# Fitting a minibinder to a DegV family protein

How do you grip a surface where greasy side chains sit right beside positive charges? Leucines and isoleucines favor being covered, while lysines and arginines need water or a polar partner. That is the problem at our site on the target, an EDD domain protein of the DegV family from the Terrabacteria group.

Here is the target: MKYRIVSDSSSNVFHIEDIDYRTVPLKVIMNEGEFFDDERTNVERFLSVLKHTKGKTSTSCPNAYEWASSFDGADTIFAVTVTGGLSGCYSAAMQGRALFLEEHPEANIYVIDSLSVGPEILLIIEKLKELIAQGLSFSEICAAINEYKKHTHLLFNIANLDNLARNGRVSPAIAKLSGLLGIRCVGKASDQGTLEILHKCRGEKKATSKIVEEMIAHRYNGKTVHIAHCNNESMANDIKNLILHSYPEAQIHIIPCTIVCAYYVSDQGLIVGFEDSNC

And here is the starting minibinder, 72 residues long: MNLEELFPTKEEVEEVIRQVKEHIVALQREYDEVRRDSGGSAEGKARMRELRDDMAFLREKLRLFQERLARF

Folding the sequences together gives this model.
């Protein structure tokens, strides 16, 4: 039995040790061109272009063929997608599953809408790896992961509103006001996989404390935390140190954002994924 | 999103008014420091223009927030 985990690139990681793990890239589309979310793309150059681009921006998910091709050569596949609330990626992965099963009817393929992005997807991938290593059946793994993802959470800090203004979601005056006042938005992934703003914080210090307050309010279990930051390792470490003050055994992992996560939180933003006590 | 959607409650409007007033004071203070310290340099003049423009923007938004506060 050959197991594979496939994620779209929004997982924010391209390699996971001791498992057959693949990514299919999303891309960001701007007037200046297409930016693929893979190891070769320079995030700093991407952010510079994004800062100065004048038109609307968007993401494009992998198509059904790209998903189907990613399954080739495996017997059992777990595919994890960015939230259907932000992308057509789940639908495309389901179409890829159908295409692959036409030629490989014996394959086991389960497509998981994470209802999230980045660090929360990584938690799901790591749990899948653990469940496979336990020797559970395909159906047992599917049931276990569906229950597990009810108890993972995502918090984010959006550092500026410029891209939202560019896309007509906030007025340019609001983006400028928030920039001048240093307003940072702290939010979460909702139960429906949409982005929900919880706090409008003046300054990074307040945003840091609000993130940890929200982790506690969502019953963080004191274990693994993933933090993906966009040019803001300092804030990620501040969050880590504040968590360790109350949860000294926490395992906190900090990595830089790749393109799609950076697109969602903007320069100086970050994303936090964690488990609650019902895991 | 507009001003009412971002700051839907009276308390939030009161808070942003306070923050805008505070920031205008801080920008005025920086403007005065640059004027004293720059010796008329091109860099100092450019910074003074930026600060003046930002203060004008904030004063306009302050008027809009104060007008909204009166409607609660």
């Amino acid at each position: 039995m050959k197991y594979r985990i496939v994620s779209d690139s929004s997982s924010n990681v391209f390699h996971i040790e001791d498992i057959d793990y693949r990514t299919v890239p999303l891309k960001v589309i701007m007037n200046e061109g297409e930016f693929f979310d893979d190891e070769r793309t320079n995030v700093e150059r991407f952010l510079s272009v994004l800062k100065h681009t004048k038109g609307k921006t968007s993401t494009s998910c992998p198509n059904a063929y790209e998903w189907a091709s990613s399954f080739d050569g495996a017997d059992t596949i777990f595919a994890v997608t960015v939230t259907g609330g932000l992308s057509g990626c789940y639908s495309a992965a389901m179409q890829g599953r159908a295409l692959f099963l036409e030629e490989h009817p014996e394959a086991n393929i389960y497509v998981i809408d994470s209802l999230s992005v980045g660090p929360e997807i990584l938690l799901i991938i790591e749990k899948l790896k653990e469940l496979i290593a336990q020797g559970l059946s395909f159906s047992e793994i599917c049931a276990a992961i569906n229950e597990y993802k009810k108890h993972t959470h995502l918090l984010f800090n959006i550092a500026n509103l410029d891209n939202l203004a560019r896309n007509g979601r906030v007025s340019p005056a609001i983006a400028k006001l928030s920039g001048l006042l240093g307003i940072r938005c702290v939010g979460k992934a909702s139960d429906q996989g949409t982005l929900e703003i919880l706090h409008k914080c003046r300054g990074e210090k307040k945003a840091t404390s609000k993130i940890v307050e929200e982790m506690i309010a969502h019953r963080y279990n004191g274990k693994t935390v993933h933090i993906a930051h966009c040019n803001n390792e300092s804030m990620a470490n501040d969050i880590k140190n504040l968590i360790l003050h109350s949860y000294p055994e926490a395992q906190i992992h900090i990595i830089p954002c790749t393109i799609v996560c950076a697109y969602y939180v903007s320069d100086q933003g970050l994303i936090v994924g964690f488990e609650d006590s019902n895991c | 999103m507009n001003l009412e959607e971002l700051f839907p409650t009276k308390e939030e409007v009161e808070e942003v008014i306070r923050q805008v007033k505070e920031h205008i004071v801080a920008l005025q203070r920086e403007y005065d420091e640059v004027r004293r310290d720059s010796g008329g340099s091109a860099e100092g003049k450019a910074r003074m223009r930026e600060l003046r423009d930002d203060m004008a923007f904030l004063r306009e938004k302050l008027r809009l927030f104060q007008e909204r506060l009166a409607r609660f």

Every structure and outcome you'll meet is computed, with no binding measured. Each trial tests a substitution against the best design so far, which I'll call the baseline.

## Trial 1: F57M

In this binder, F57M is predicted to reduce binding. Phe57, in the binder's second helix, rests against target residues Ala173, Lys176, Leu177 and Leu180. With methionine, the binder has no reliable placement. Both side chains are hydrophobic, so I suspect the ring's breadth and rigidity matter. We keep phenylalanine.

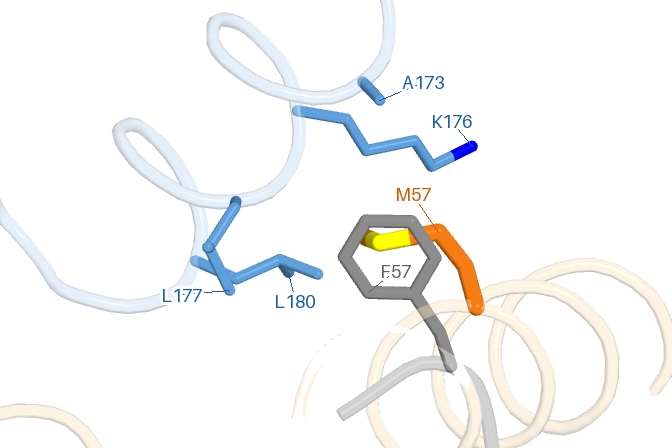
F57M, with the old side chain gray, the new one orange, and target residues Ala173, Lys176, Leu177 and Leu180 blue. The close-ups each come from a single predicted structure, whose polar contacts are dashed; only those that persist from model to model count as bonds in the text.

## Trial 2: E22Y

After E22Y, predicted binding of the target deteriorates. Glu22, in the binder's first helix, forms a salt bridge with target Arg202. Tyrosine cannot supply that negative charge, which may be why the modelled complex becomes uncertain. Glutamate stays.

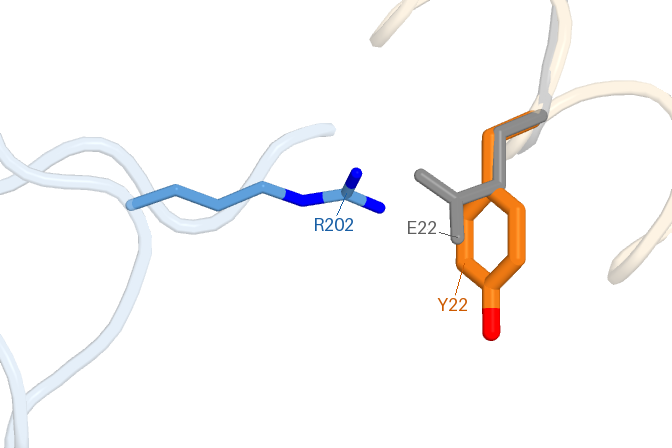
E22Y beside target Arg202, with the variant laid onto the baseline's pose.

## Trial 3: L58E

Here's my read on L58E: probably a large loss in predicted affinity. Binder Leu58, in the second helix, lies against target Leu180, and the glutamate variant finds no convincing fit. The likely trouble is the cost of stripping water from a charge to press it against hydrocarbon. The baseline stands.

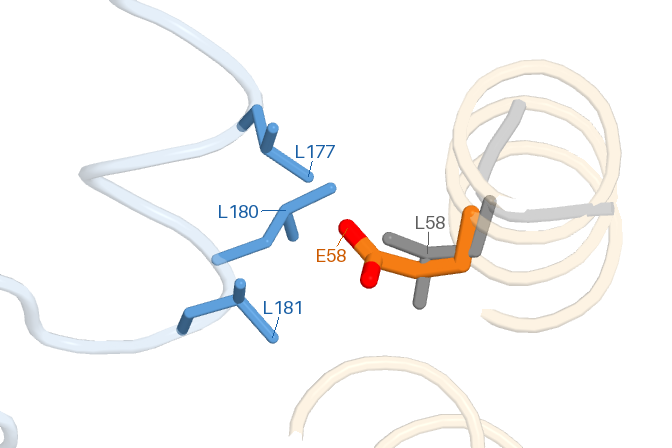
L58E overlaid on the baseline's pose, near target Leu177, Leu180 and Leu181.

## Trial 4: M1F

Our next entry, M1F, is a predicted regression from the baseline. Met1 begins the binder's opening loop, touching target Val170 and making backbone-to-backbone hydrogen bonds with target Arg169 and Ser171. Phenylalanine has the same backbone groups, yet the binder's position becomes doubtful. Perhaps a stiff ring fits poorly where methionine can bend. We retain Met1.

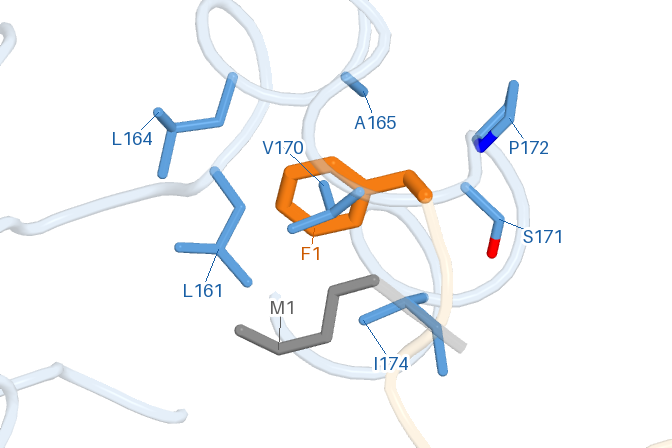
M1F superimposed on the baseline's pose, among target residues including Leu161, Val170, Ser171 and Ile174.

## Trial 5: P8Q

In this binder, P8Q is not expected to alter binding appreciably. Pro8, in the binder's opening loop, only grazes target Lys200, and glutamine makes no lasting contact. There seems little to lose or gain in this exchange, and proline remains.

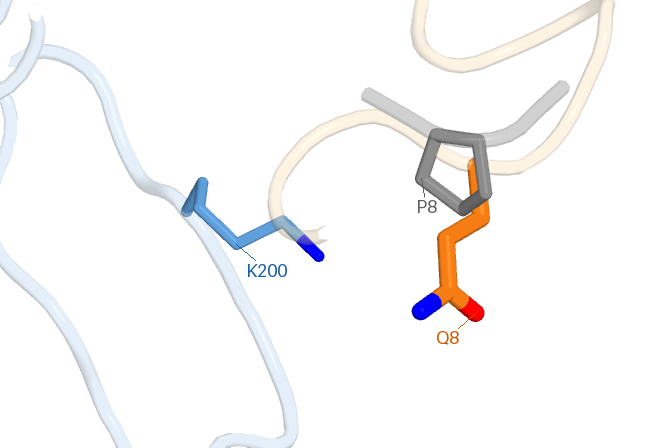
P8Q near target Lys200.

## Trial 6: E22L

Binding of the target is predicted to deteriorate after E22L. Leucine cannot reproduce the salt bridge from binder Glu22 to target Arg202, and no dependable complex emerges. An aromatic and an aliphatic replacement have now both fared worse, which points to the missing charge. We hold on to glutamate.

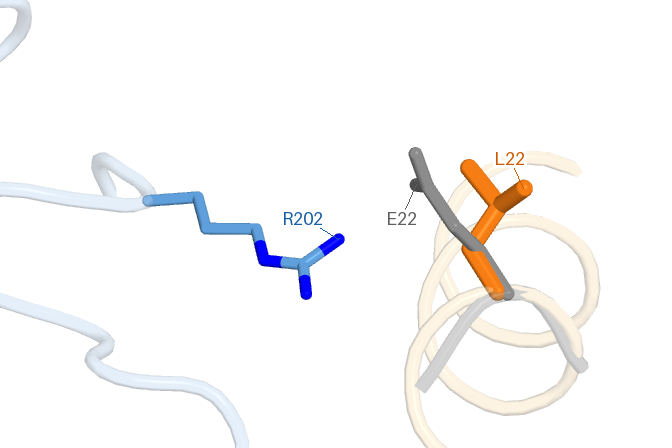
E22L placed on the baseline's pose, beside target Arg202.

## Trial 7: E12K

My read on E12K is a probable loss in modelled affinity. Glu12, in the binder's first helix, forms a salt bridge with target Lys200. Reversing its charge presumably turns attraction into repulsion, and the variant cannot be placed with confidence. Glu12 is kept.

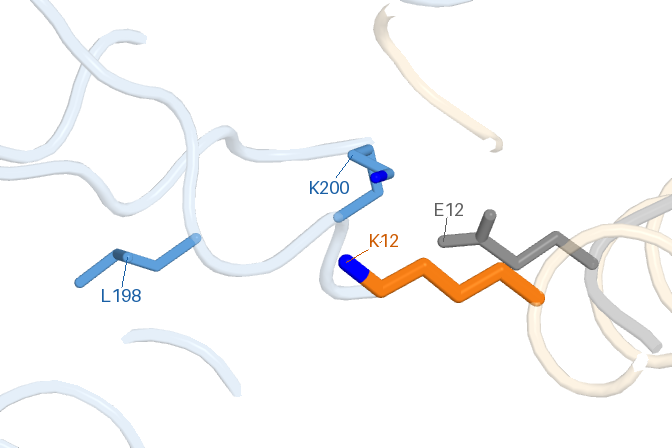
E12K with target Leu198 and Lys200.

## Trial 8: F65L

The entry for F65L is a computed step back from the baseline. Phe65, in the binder's second helix, leans on target Leu177; with leucine, the docking is uncertain. Leucine is still greasy but smaller, so it may lack the necessary reach. The ring stays.

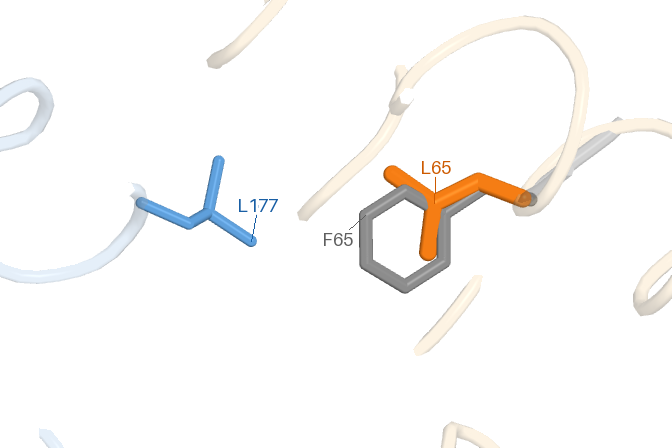
F65L near target Leu177, with the variant set onto the baseline's pose.

## Trial 9: V20Y

In this binder, V20Y is predicted to reduce binding sharply. Val20, in the binder's first helix, nestles against target Leu181, whereas the tyrosine variant has no trustworthy bound arrangement. My inference is crowding: a long ring tipped with a hydroxyl is a lot to fit into a valine's space. We keep valine.

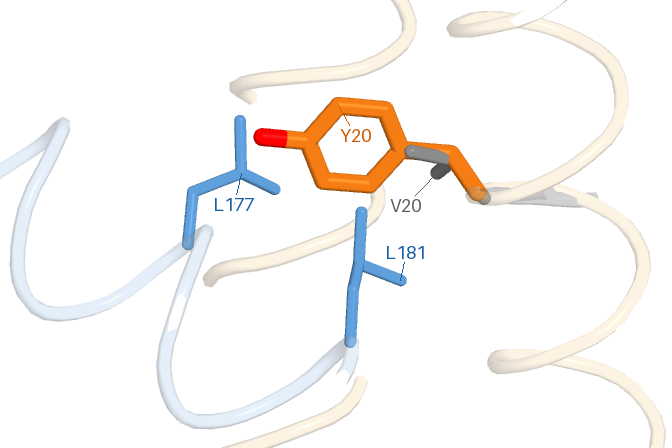
V20Y overlaid on the baseline's pose, with target Leu177 and Leu181.

## Trial 10: D54N

After D54N, predicted binding of the target improves greatly. Asp54, in the binder's second helix, sits against target Leu180, and asparagine does too. Elsewhere, binder Leu6 loses touch with target Ile174, so the contacts alone don't explain the gain. One possibility is that a neutral amide is easier to shield from water beside leucine than a charged carboxylate of similar shape. D54N enters the baseline.

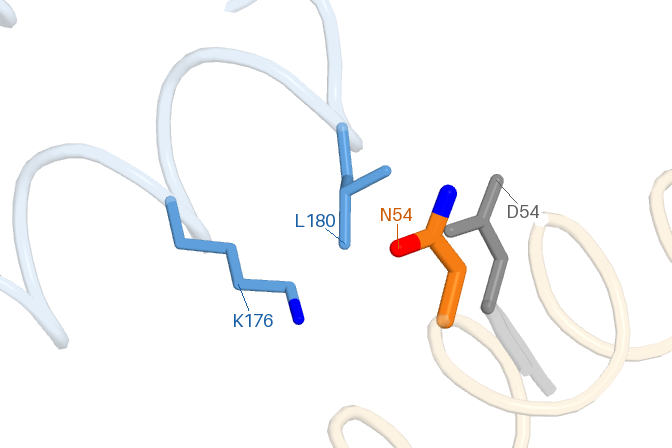
D54N beside target Lys176 and Leu180.

## Trial 11: K61M

Here's how I read K61M: probably a gain in predicted affinity. Lys61, in the binder's second helix, just brushes target Ala173, while methionine settles against target Leu177. It remains long and flexible but carries no charge, which plausibly suits this hydrophobic face of the target's helix. We carry K61M forward alongside D54N.

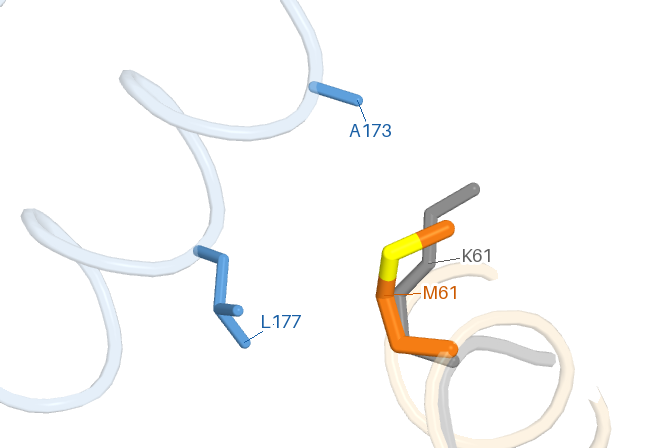
K61M with target Ala173 and Leu177.

## Trial 12: F7N

F7N goes down as a large predicted regression from the baseline. Phe7, in the binder's opening loop, lies against target Lys200, and with asparagine the binding geometry is unresolved. Remember that lysine has a hydrocarbon stem beneath its charge. A ring can cover that stem, and a small polar amide is probably a poor substitute. Phe7 remains.

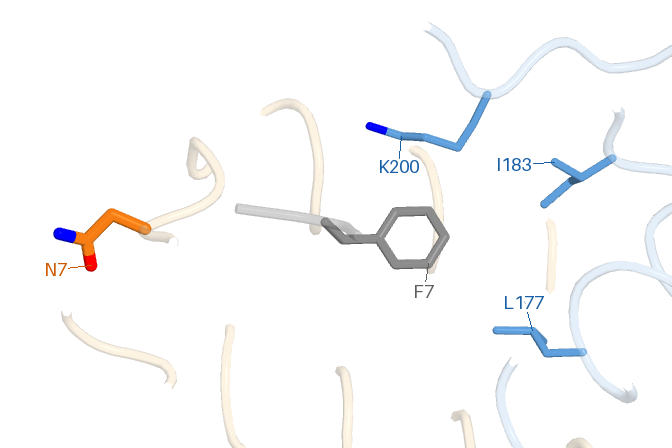
F7N superimposed on the baseline's pose, near target Leu177, Ile183 and Lys200.

## Trial 13: Q19A

In this binder, Q19A leaves predicted binding essentially unaltered. Gln19, in the binder's first helix, touches target Leu181 and Arg202, and alanine still reaches both. That suggests the amide tip contributes little. With no clear gain, the baseline keeps glutamine.

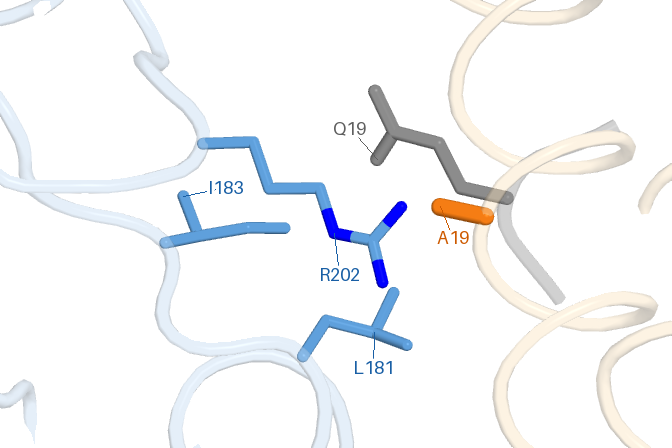
Q19A among target Leu181, Ile183 and Arg202.

## Trial 14: L6F

Modelled binding of the target improves after L6F. Leu6, in the binder's opening loop, rests on target Lys200 and also makes a backbone hydrogen bond to it. Phenylalanine preserves both interactions and extends to target Leu161, Ile174 and Cys185. Next door, binder Phe7 gains contact with target Leu177. The larger ring appears to fill a hydrophobic recess that leucine leaves open. L6F joins the baseline.

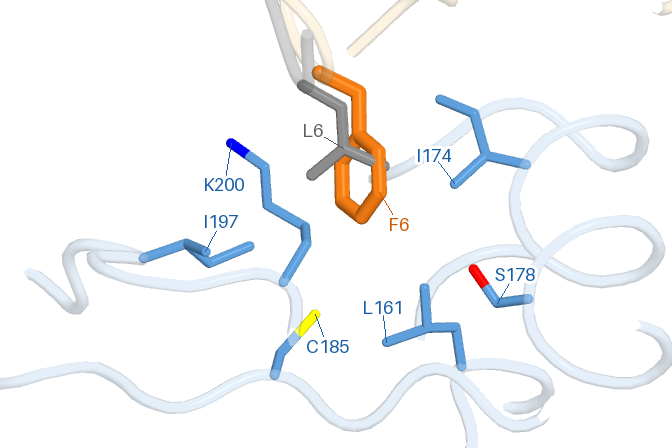
L6F among target residues including Leu161, Ile174, Cys185 and Lys200.

## Trial 15: H23K

My read on H23K: probably no real difference in computed affinity. His23, in the binder's first helix, hydrogen-bonds to the backbone of target Leu180 and lies against both Leu180 and Leu181. Lysine gives up the packing against Leu180 but retains the hydrogen bond and the Leu181 contact, which may be enough. Histidine stays.

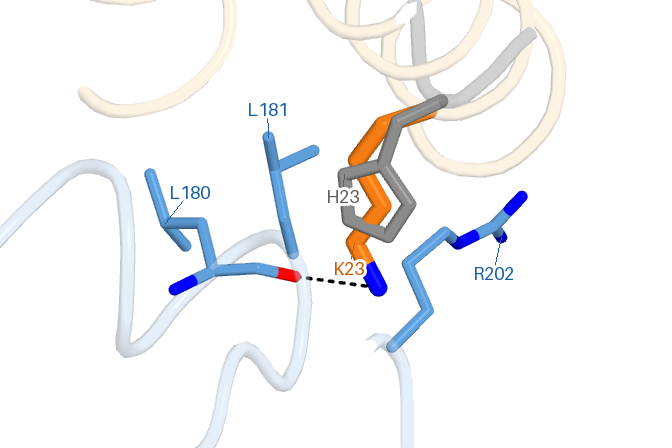
H23K with target Leu180, Leu181 and Arg202.

## Trial 16: N2G

The entry for N2G shows essentially no predicted change from the baseline. Asn2, in the binder's opening loop, only skims target Ile174, as does glycine. The side chain seems to do little at the interface, and we leave asparagine in place.

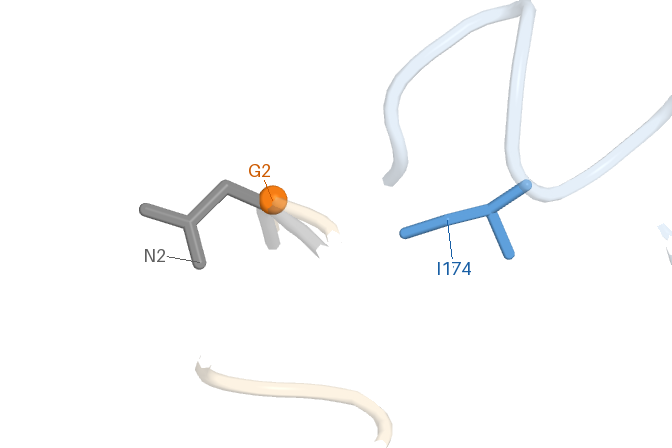
N2G near target Ile174.

## What this target wants

The best design overall carries L6F/D54N/K61M. It is predicted to bind far better than the starting design, and its interface is modelled with confidence.

Here is its sequence: MNLEEFFPTKEEVEEVIRQVKEHIVALQREYDEVRRDSGGSAEGKARMRELRDNMAFLREMLRLFQERLARF

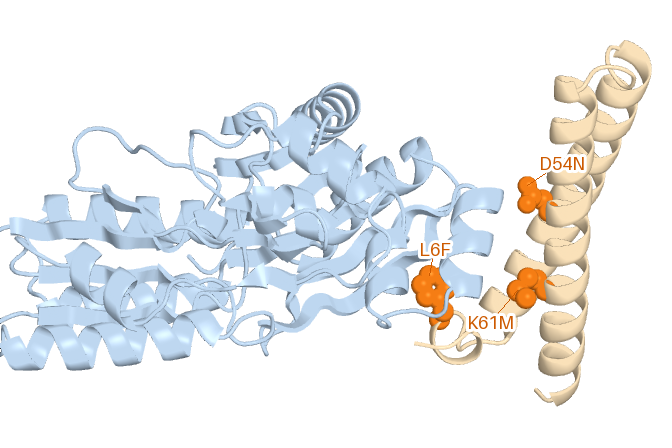
The whole final complex, with the target pale blue, the binder pale orange and the L6F/D54N/K61M side chains as orange spheres.

So what do the predictions favor? First, hydrophobic cover for the target's helix from Ala173 to Leu181. Binder Phe57 and Phe65 do better as rings than as the aliphatic replacements tried, and Leu58 does far better than an acid. Neutral side chains are also preferred at binder positions 54 and 61: asparagine beside target Leu180, and methionine, which in the final complex rests against target Ala173 rather than Leu177.

Second, they favor a closely fitted opening loop on the binder. Flexible Met1 pairs its backbone with the target's, Leu3 meets target Ile174, and Phe6 and Phe7 supply aromatic bulk.

Third, they favor polar partners in particular places: acids at binder positions 12 and 22 for target Lys200 and Arg202, and apparently a hydrogen-bond donor at binder position 23 for the backbone of target Leu180. Binder positions 2, 8 and 19 tolerate the substitutions tried.

The predictions argue against removing those acids, putting charge against the target's leucines, or forcing a ring into binder position 1 or 20. They favor bulk where there seems to be room for it, and charge where the target offers a partner.